Interviewer: The target is an autoinducer binding domain-containing protein from Legionella.

Its sequence: MDVSKQQSRYLHSTFPEQFELQFYKNFHSLKKIGCDYFYFLGFNSGMSHRFCTDNNWIDFYHDEKFILDDPLKRIAEASTFIALPWSQITFSKKSEKKAIEGRQSFGLYNGITITRERNNKKYIFALSTEEMGHDLARYLLLEKSQVLQDFLTNCMQLFDQYLYMIFKDNSLMN

The starting minibinder: MIPFKGKDGLDVQVLKFNDDEAVIMAAASEEPDMEMKKVKAKDVDPENVSYDEEKNEVEVKAGDKTYVLYLDENNKGKIKEK

The predicted pose of the binder on its target:
């Protein structure tokens, strides 16, 4: 496979194994209460890193070119703070509906996209369930809000730790 | 869903989930935490959300109660009942 095609297909770097394992460990608290899918995207200083519990979805997302008209990407990137149930998206055009329908066809139901910004860093979370009848976004915000908040904080701290690690390594080289 | 941005990084959301249940949320842009409160969904719509620019406060009427969403002295999103 052409390396340049792989690089253009995947815009965001992945984390080293130790951090990926900790993202999975953090996610365990949400998995216990019915969350089946977790995607994280962190931005800092022109760098971006992603974590995803389902890399097959990542491949499908790019194969279908949903990135061109994904309303969740558009809203998340434009927002400093939002908690957006996928059922409440305001579409800017018809083609954006296909990105949401694609999630549903892949078994990603009743999700929520959450953004935070702090100290020139942006954190984007997507969470969903395999259970079509489970209103996960409602459940997390209304009934499990403290579990959700703890999870978000833990993942933000983990990304901050990663950035500190690469910052420190670069400083030692000078 | 009723998102609103005030001054100084005040971020407010009002989300209605069904006929009975809604949540109101207040945060500051630079803070990881948000304050959330479950409220009755009755009367939660755009006409019952107002912004006081001078105080930098959002007022939400929900059921028989009125809530004020604001930034406290430590730059944290807070919710109080009027």
């Amino acid at each position: 496979m052409d390396v340049s095609k792989q690089q253009s297909r995947y815009l965001h770097s992945t984390f080293p194994e130790q951090f990926e394992l900790q993202f999975y460990k953090n996610f365990h608290s949400l998995k216990k209460i019915g969350c089946d899918y977790f995607y994280f995207l962190g931005f800092n200083s022109g760098m971006s890193h992603r974590f995803c519990t389902d890399n097959n979805w990542i491949d499908f997302y790019h194969d279908e070119k949903f990135i061109l008209d994904d309303p969740l990407k558009r809203i998340a990137e434009a927002s400093t703070f939002i908690a957006l149930p996928w059922s409440q998206i305001t579409f800017s055009k018809k083609s954006e509906k296909k990105a949401i329908e694609g999630r549903q066809s892949f078994g990603l139901y009743n999700g929520i996209t959450i953004t935070r910004e702090r100290n020139n860093k942006k954190y984007i979370f997507a969470l969903s369930t395999e259970e079509m009848g489970h209103d996960l976004a409602r459940y997390l915000l209304l009934e499990k809000s403290q579990v959700l908040q703890d999870f978000l904080t833990n993942c933000m701290q983990l990304f901050d730790q990663y950035l500190y690690m690469i910052f420190k390594d670069n400083s030692l080289m000078n | 869903m009723i998102p609103f941005k005030g001054k100084d990084g005040l971020d407010v959301q009002v989300l209605k989930f069904n006929d009975d249940e809604a949540v109101i949320m207040a945060a500051a842009s630079e803070e990881p935490d948000m304050e959330m409160k479950k409220v009755k969904a009755k009367d939660v719509d755009p006409e019952n959300v107002s912004y006081d620019e001078e105080k930098n406060e959002v007022e939400v009427k929900a059921g028989d109660k009125t809530y004020v969403l604001y930034l406290d002295e430590n730059n944290k999103g807070k919710i109080k009942e009027k």

Designer: Every structure and binding effect here is predicted by computer, and none is measured in a laboratory.

Interviewer: Consider D11K/F17I, in the binder's second strand. D11 hydrogen-bonds to target T80 and touches F81, while F17 rests against target R138, L141 and L142. Does the pair raise, lower or preserve binding?

Designer: It is predicted to preserve it, so the baseline stays. K11 keeps both contacts, and I17 meets the same three residues, adding a backbone hydrogen bond to target Q88 as binder K16 loses its own. Both replacements seem able to do the old jobs.

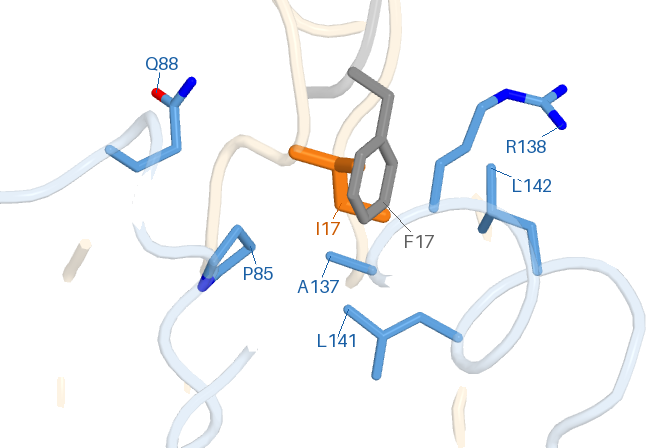
F17I with target P85, Q88, A137, R138, L141 and L142; the old side chain is gray, the new one orange and the target blue. Each close-up shows one of several predicted models, with close polar atoms joined by dashes; the text goes by what most predictions agree on, which may be fewer bonds.

Interviewer: Binder L15, on the same strand, touches target P85. With L15F, would the binder hold on more firmly?

Designer: No, less firmly in the prediction. F15 keeps P85 and reaches target L141, but binder E30 loses its hydrogen bond to the target's N119 backbone. The ring may be too bulky to fit without shifting the binder.

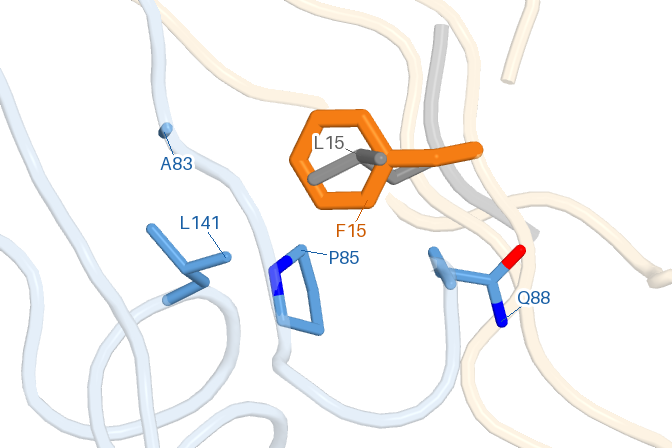
L15F with target A83, P85, Q88 and L141.

Interviewer: Nearby, binder Q13 lies against target I82 and A83 and hydrogen-bonds to the A83 backbone. Does Q13F disrupt association?

Designer: Yes, predicted association is severely disrupted, and no reliable bound arrangement emerges. Phenylalanine is larger and its side chain cannot make that hydrogen bond; either could matter.

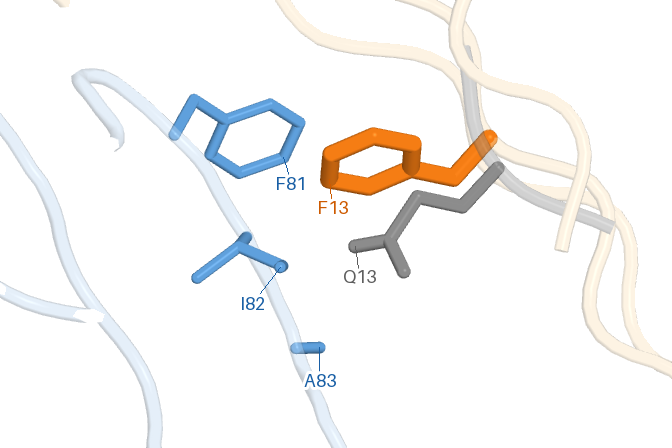
Q13F with target F81, I82 and A83.

Interviewer: Binder P32, in a loop, touches target M156 and makes a backbone hydrogen bond to R116. Does the P32L variant hold on more tightly?

Designer: Seemingly yes, by the prediction, and it becomes the baseline. L32 keeps both contacts and adds target R118. Leucine reaches farther than proline, probably covering more of the nonpolar surface offered by methionine and arginine's stalk.

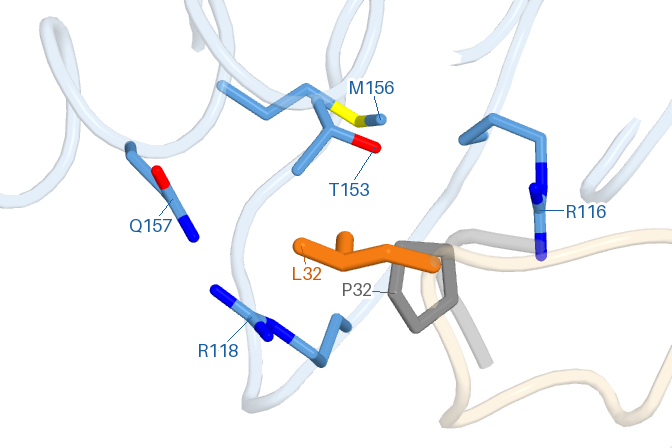
P32L with target R116, R118, T153, M156 and Q157.

Interviewer: Evaluate P3V/A28S against that baseline. Binder P3, in the first strand, has no consistent target contact; A28, in the third, hydrogen-bonds to target R116 through its backbone.

Designer: It probably outperforms the baseline, and both mutations carry forward. V3 grazes target F81 and S28 keeps the backbone bond. Binder M25 gains F81, and L32 gains target T153 and Q157. Valine and serine suit strands better than proline and alanine, which may help, but neither can be credited alone.

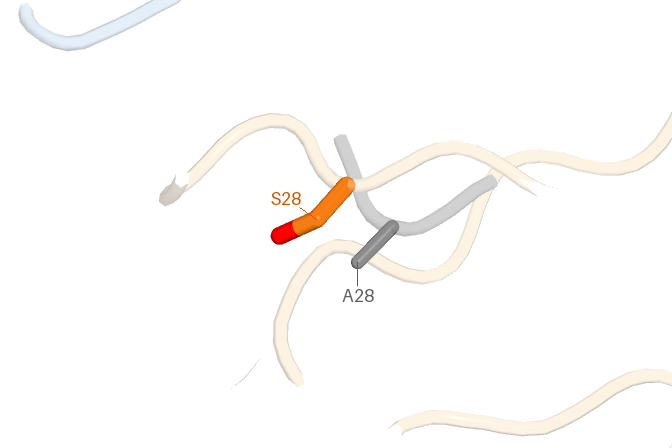
A28S, with no target residue close enough to be drawn.

Interviewer: Consider F17D, replacing the binder's ring against target R138, L141 and L142. Which way does binding move?

Designer: Predicted binding drops sharply, leaving no trustworthy model of the complex. Aspartate might look like a partner for R138, but it puts a short, charged group beside two leucines that likely need nonpolar cover.

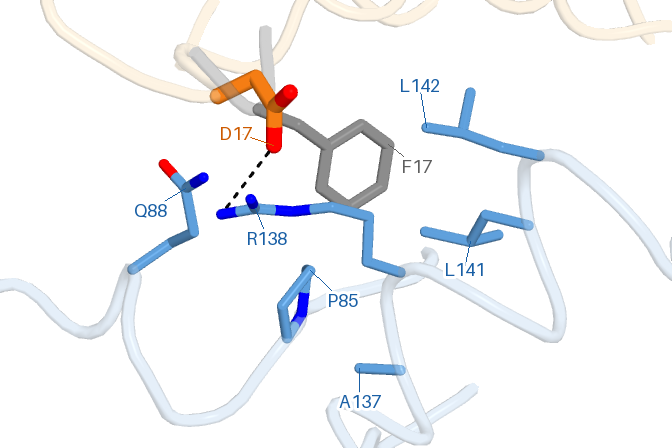
F17D with target P85, Q88, A137, R138, L141 and L142.

Interviewer: Binder D11 now touches target F81. E21, in the third strand, forms a salt bridge with target R138 and touches L142, though it sits near the like-charged E143. Would D11I/E21M give a firmer hold?

Designer: No, a far weaker one is predicted. I11 still meets F81, and M21 touches R138 and L142, but the salt bridge is gone, and binder F17 slips off L142. Losing the charge pair is a plausible cause, though D11I may contribute.

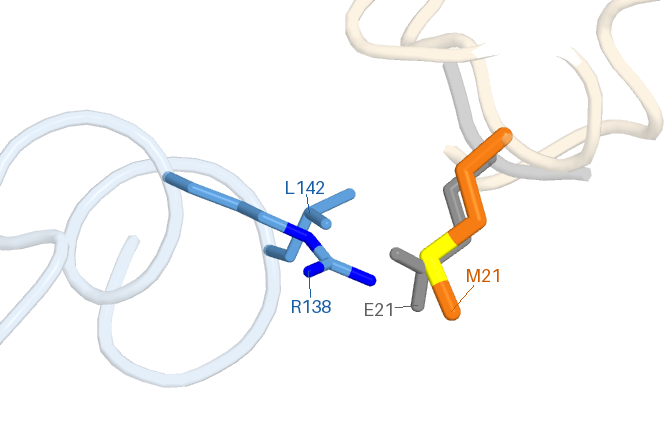
E21M with target R138 and L142.

Interviewer: Does A22L/S29Y disrupt association? Binder A22, in the third strand, only brushes target L142, and S29, in the following loop, brushes E117, R118 and N119.

Designer: Yes, heavily, according to the model. L22 finds no lasting contact, Y29 only skims E117 and R118, and binder F17 and E21 both lose L142. The added bulk may displace useful neighbors, but I cannot say which mutation is responsible.

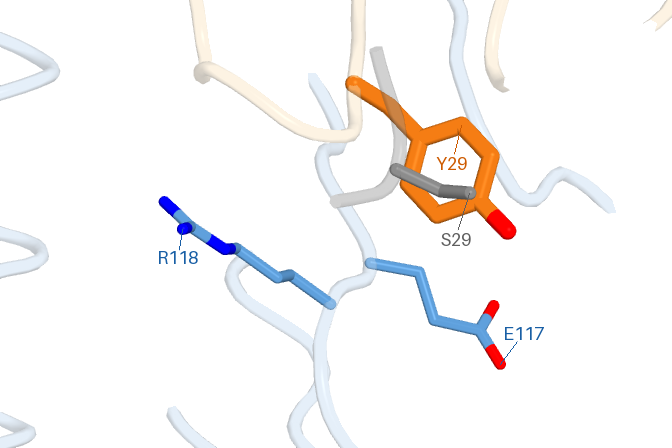
S29Y with target E117 and R118.

Interviewer: Back to binder L15, against target P85. Does L15I hold on more tightly?

Designer: Seemingly not; its predicted grip stays similar, and L15 remains. I15 touches P85 and target A83, while binder L32 loses T153 and Q157. An aliphatic side chain of the same size appears to fit where phenylalanine struggles.

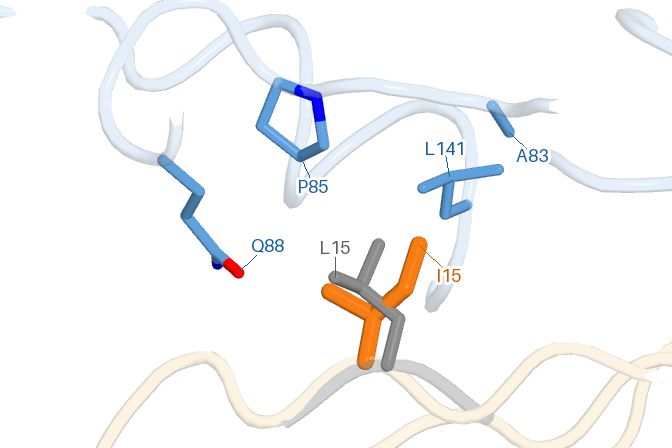
L15I with target A83, P85, Q88 and L141.

Interviewer: Evaluate Q13Y. Binder Q13 now lies along target F81, I82 and A83, still bonded to the A83 backbone.

Designer: It probably underperforms the baseline by a wide margin. Y13 touches F81 and I82 and hydrogen-bonds to their backbones, but loses A83. With both aromatic replacements faring badly, the site seems to need glutamine's slim shape and particular bond; other hydrogen bonds do not compensate.

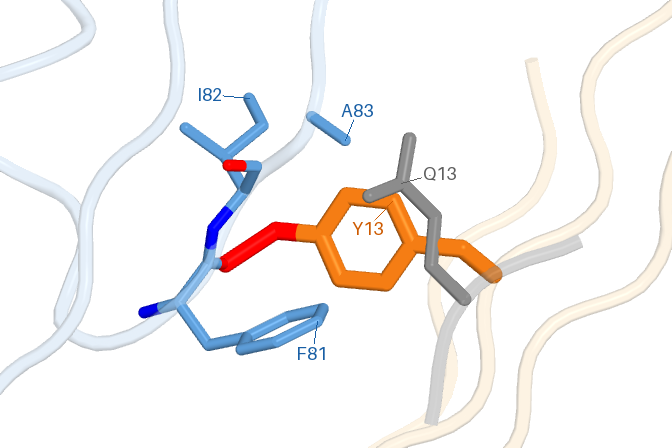
Q13Y with target F81, I82 and A83.

Interviewer: Consider F17E, again at the binder position facing target R138, L141 and L142. Does it raise, lower or preserve binding?

Designer: It lowers predicted binding greatly. E17 retains only L142 and forms no salt bridge with R138. Both acids fare badly, whereas isoleucine is tolerated alongside D11K, suggesting that hydrophobic character is what counts.

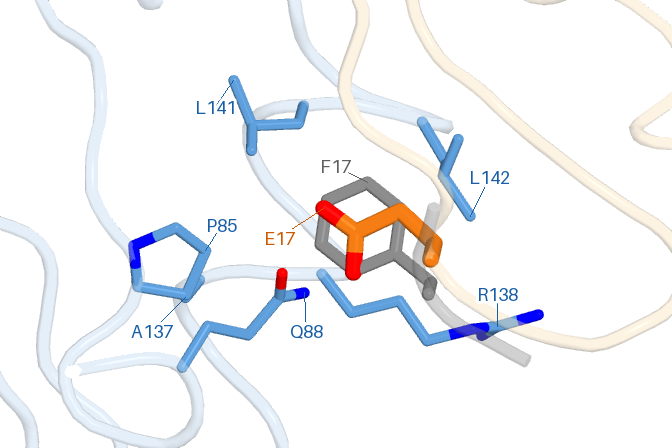
F17E with target P85, Q88, A137, R138, L141 and L142.

Interviewer: Binder L32 touches target R118, T153, M156 and Q157, with its backbone bonded to R116. Would L32I hold more firmly?

Designer: Yes, more firmly in the model, making it the new baseline. I32 gives up Q157 but keeps the rest, and binder E30 gains backbone hydrogen bonds to target R118 and N119. Branching nearer the backbone may settle the loop into a better shape for that pairing.

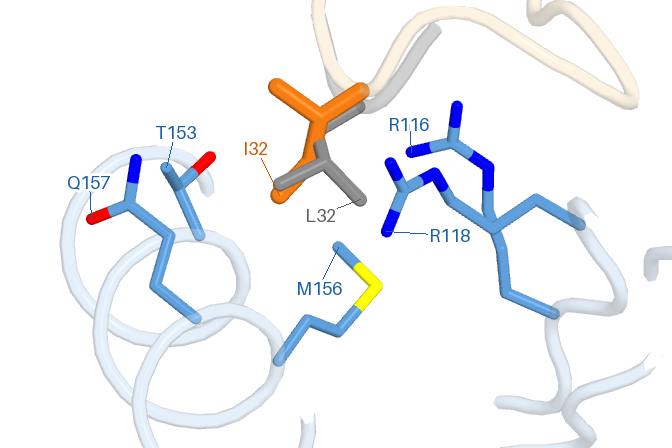
L32I with target R116, R118, T153, M156 and Q157.

Interviewer: Binder M25, in the third strand, lies against target F81 and A83. Does M25I disrupt association?

Designer: Yes, association is predicted to weaken. I25 keeps only F81, binder Q13 loses F81 and I82, and S29 loses its backbone bond with target N119. Methionine's long, flexible chain probably spans a gap that isoleucine cannot.

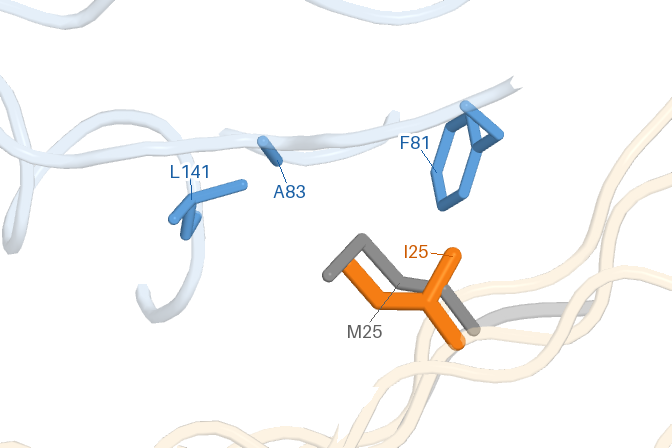
M25I with target F81, A83 and L141.

Interviewer: Binder K5, in the first strand, touches target T80. Does K5E hold on more tightly?

Designer: Seemingly not; the computed grip is similar, so K5 stays. E5 keeps the contact and adds a hydrogen bond to T80. Threonine is uncharged, which may explain why reversing the charge matters little.

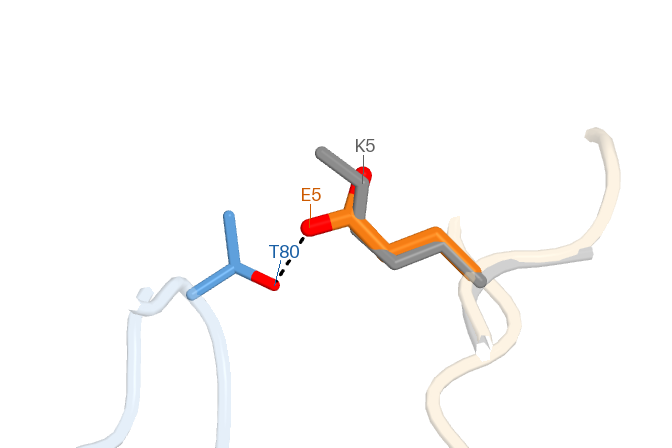
K5E with target T80.

Interviewer: Evaluate E30L. This binder loop residue hydrogen-bonds to target R118 and N119 through its backbone.

Designer: It probably matches the baseline, which is unchanged. L30 keeps the N119 bond and loses the one to R118. Since the main chain makes these contacts, the side chain's identity likely matters less.

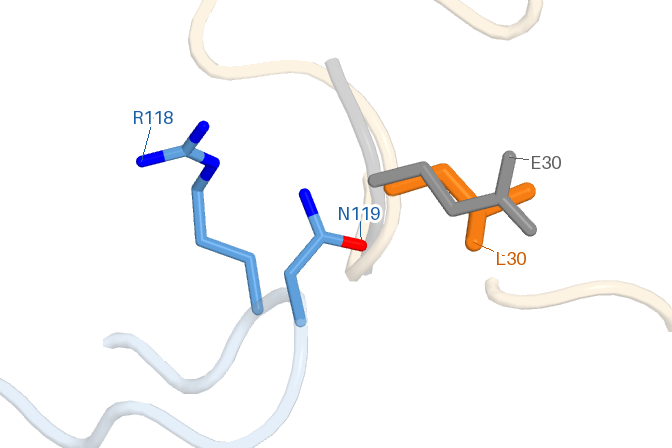
E30L with target R118 and N119.

Interviewer: Consider L15Y/K16A. Binder L15 touches target P85, and its strand neighbor K16 makes a backbone hydrogen bond to target Q88. What happens to binding?

Designer: It is predicted to fall steeply. A16 keeps its bond, and Y15 touches P85, Q88 and L141 and bonds to the A83 backbone. Yet binder V3 loses target I82, and D11 and S29 lose hydrogen bonds to T80 and N119. As with L15F, a ring may push the binder out of place, although K16A could share the blame.

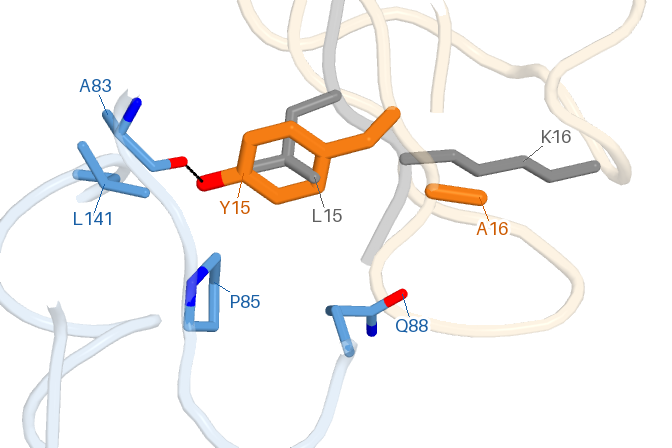
L15Y/K16A with target A83, P85, Q88 and L141.

Interviewer: Binder V3, in the first strand, now rests on target I82. Would V3T hold more firmly?

Designer: No, about as firmly as before in the prediction, so V3 stays. T3 only grazes target F81, while binder M1 picks up L84. Threonine has much the same shape as valine, which may be enough here.

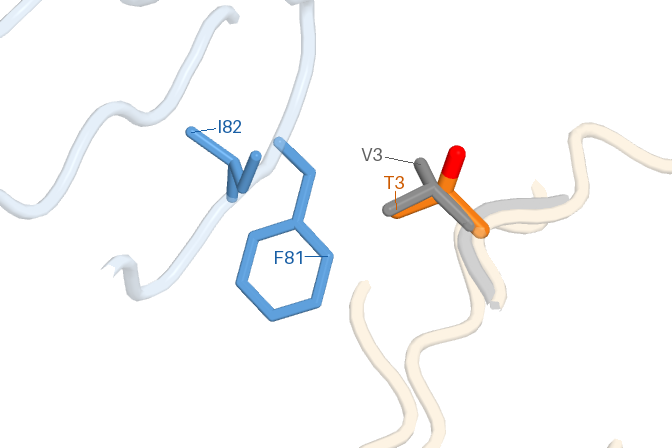
V3T with target F81 and I82.

Interviewer: Which design comes out best overall?

Designer: The one carrying P3V/A28S/P32I. It is predicted to bind far better than the start, with a confidently modelled interface.

Its sequence: MIVFKGKDGLDVQVLKFNDDEAVIMAASSEEIDMEMKKVKAKDVDPENVSYDEEKNEVEVKAGDKTYVLYLDENNKGKIKEK

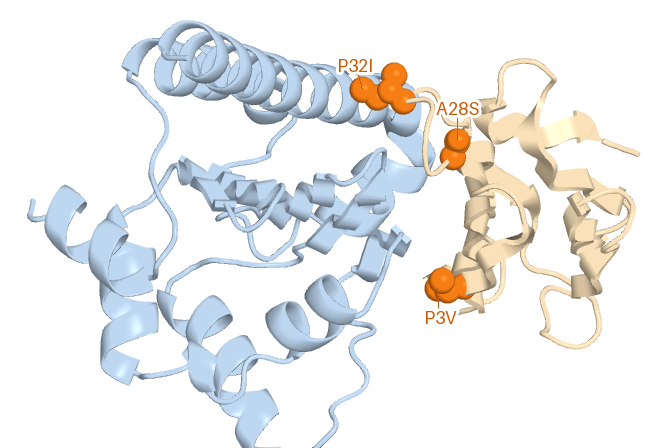
The whole final complex, with the target pale blue, the binder pale orange and side chains that differ from the start as orange spheres.

Interviewer: What does this target want from a binder?

Designer: The predictions favor nonpolar cover anchored by a few specific polar contacts. Along target F81 to P85, they favor glutamine at binder position 13, bonded to the A83 backbone, leucine or isoleucine at 15, and methionine at 25. Against the target helix bearing R138, L141 and L142, they favor a hydrophobic residue at 17 and probably glutamate at 21 for the salt bridge.

Binder residues 28 to 32 make backbone hydrogen bonds to target R116, R118 and N119, and isoleucine at 32, against R118, T153 and M156, does best of those tried. V3 and S28 help as a pair, while positions 3, 5 and 30 each tolerate a change in polarity or charge.

The predictions argue against aromatic rings at 13 and 15, acids at 17, isoleucine at 25, and the combinations D11I/E21M and A22L/S29Y. Extra contacts at one residue seem worth little when they cost others across the interface.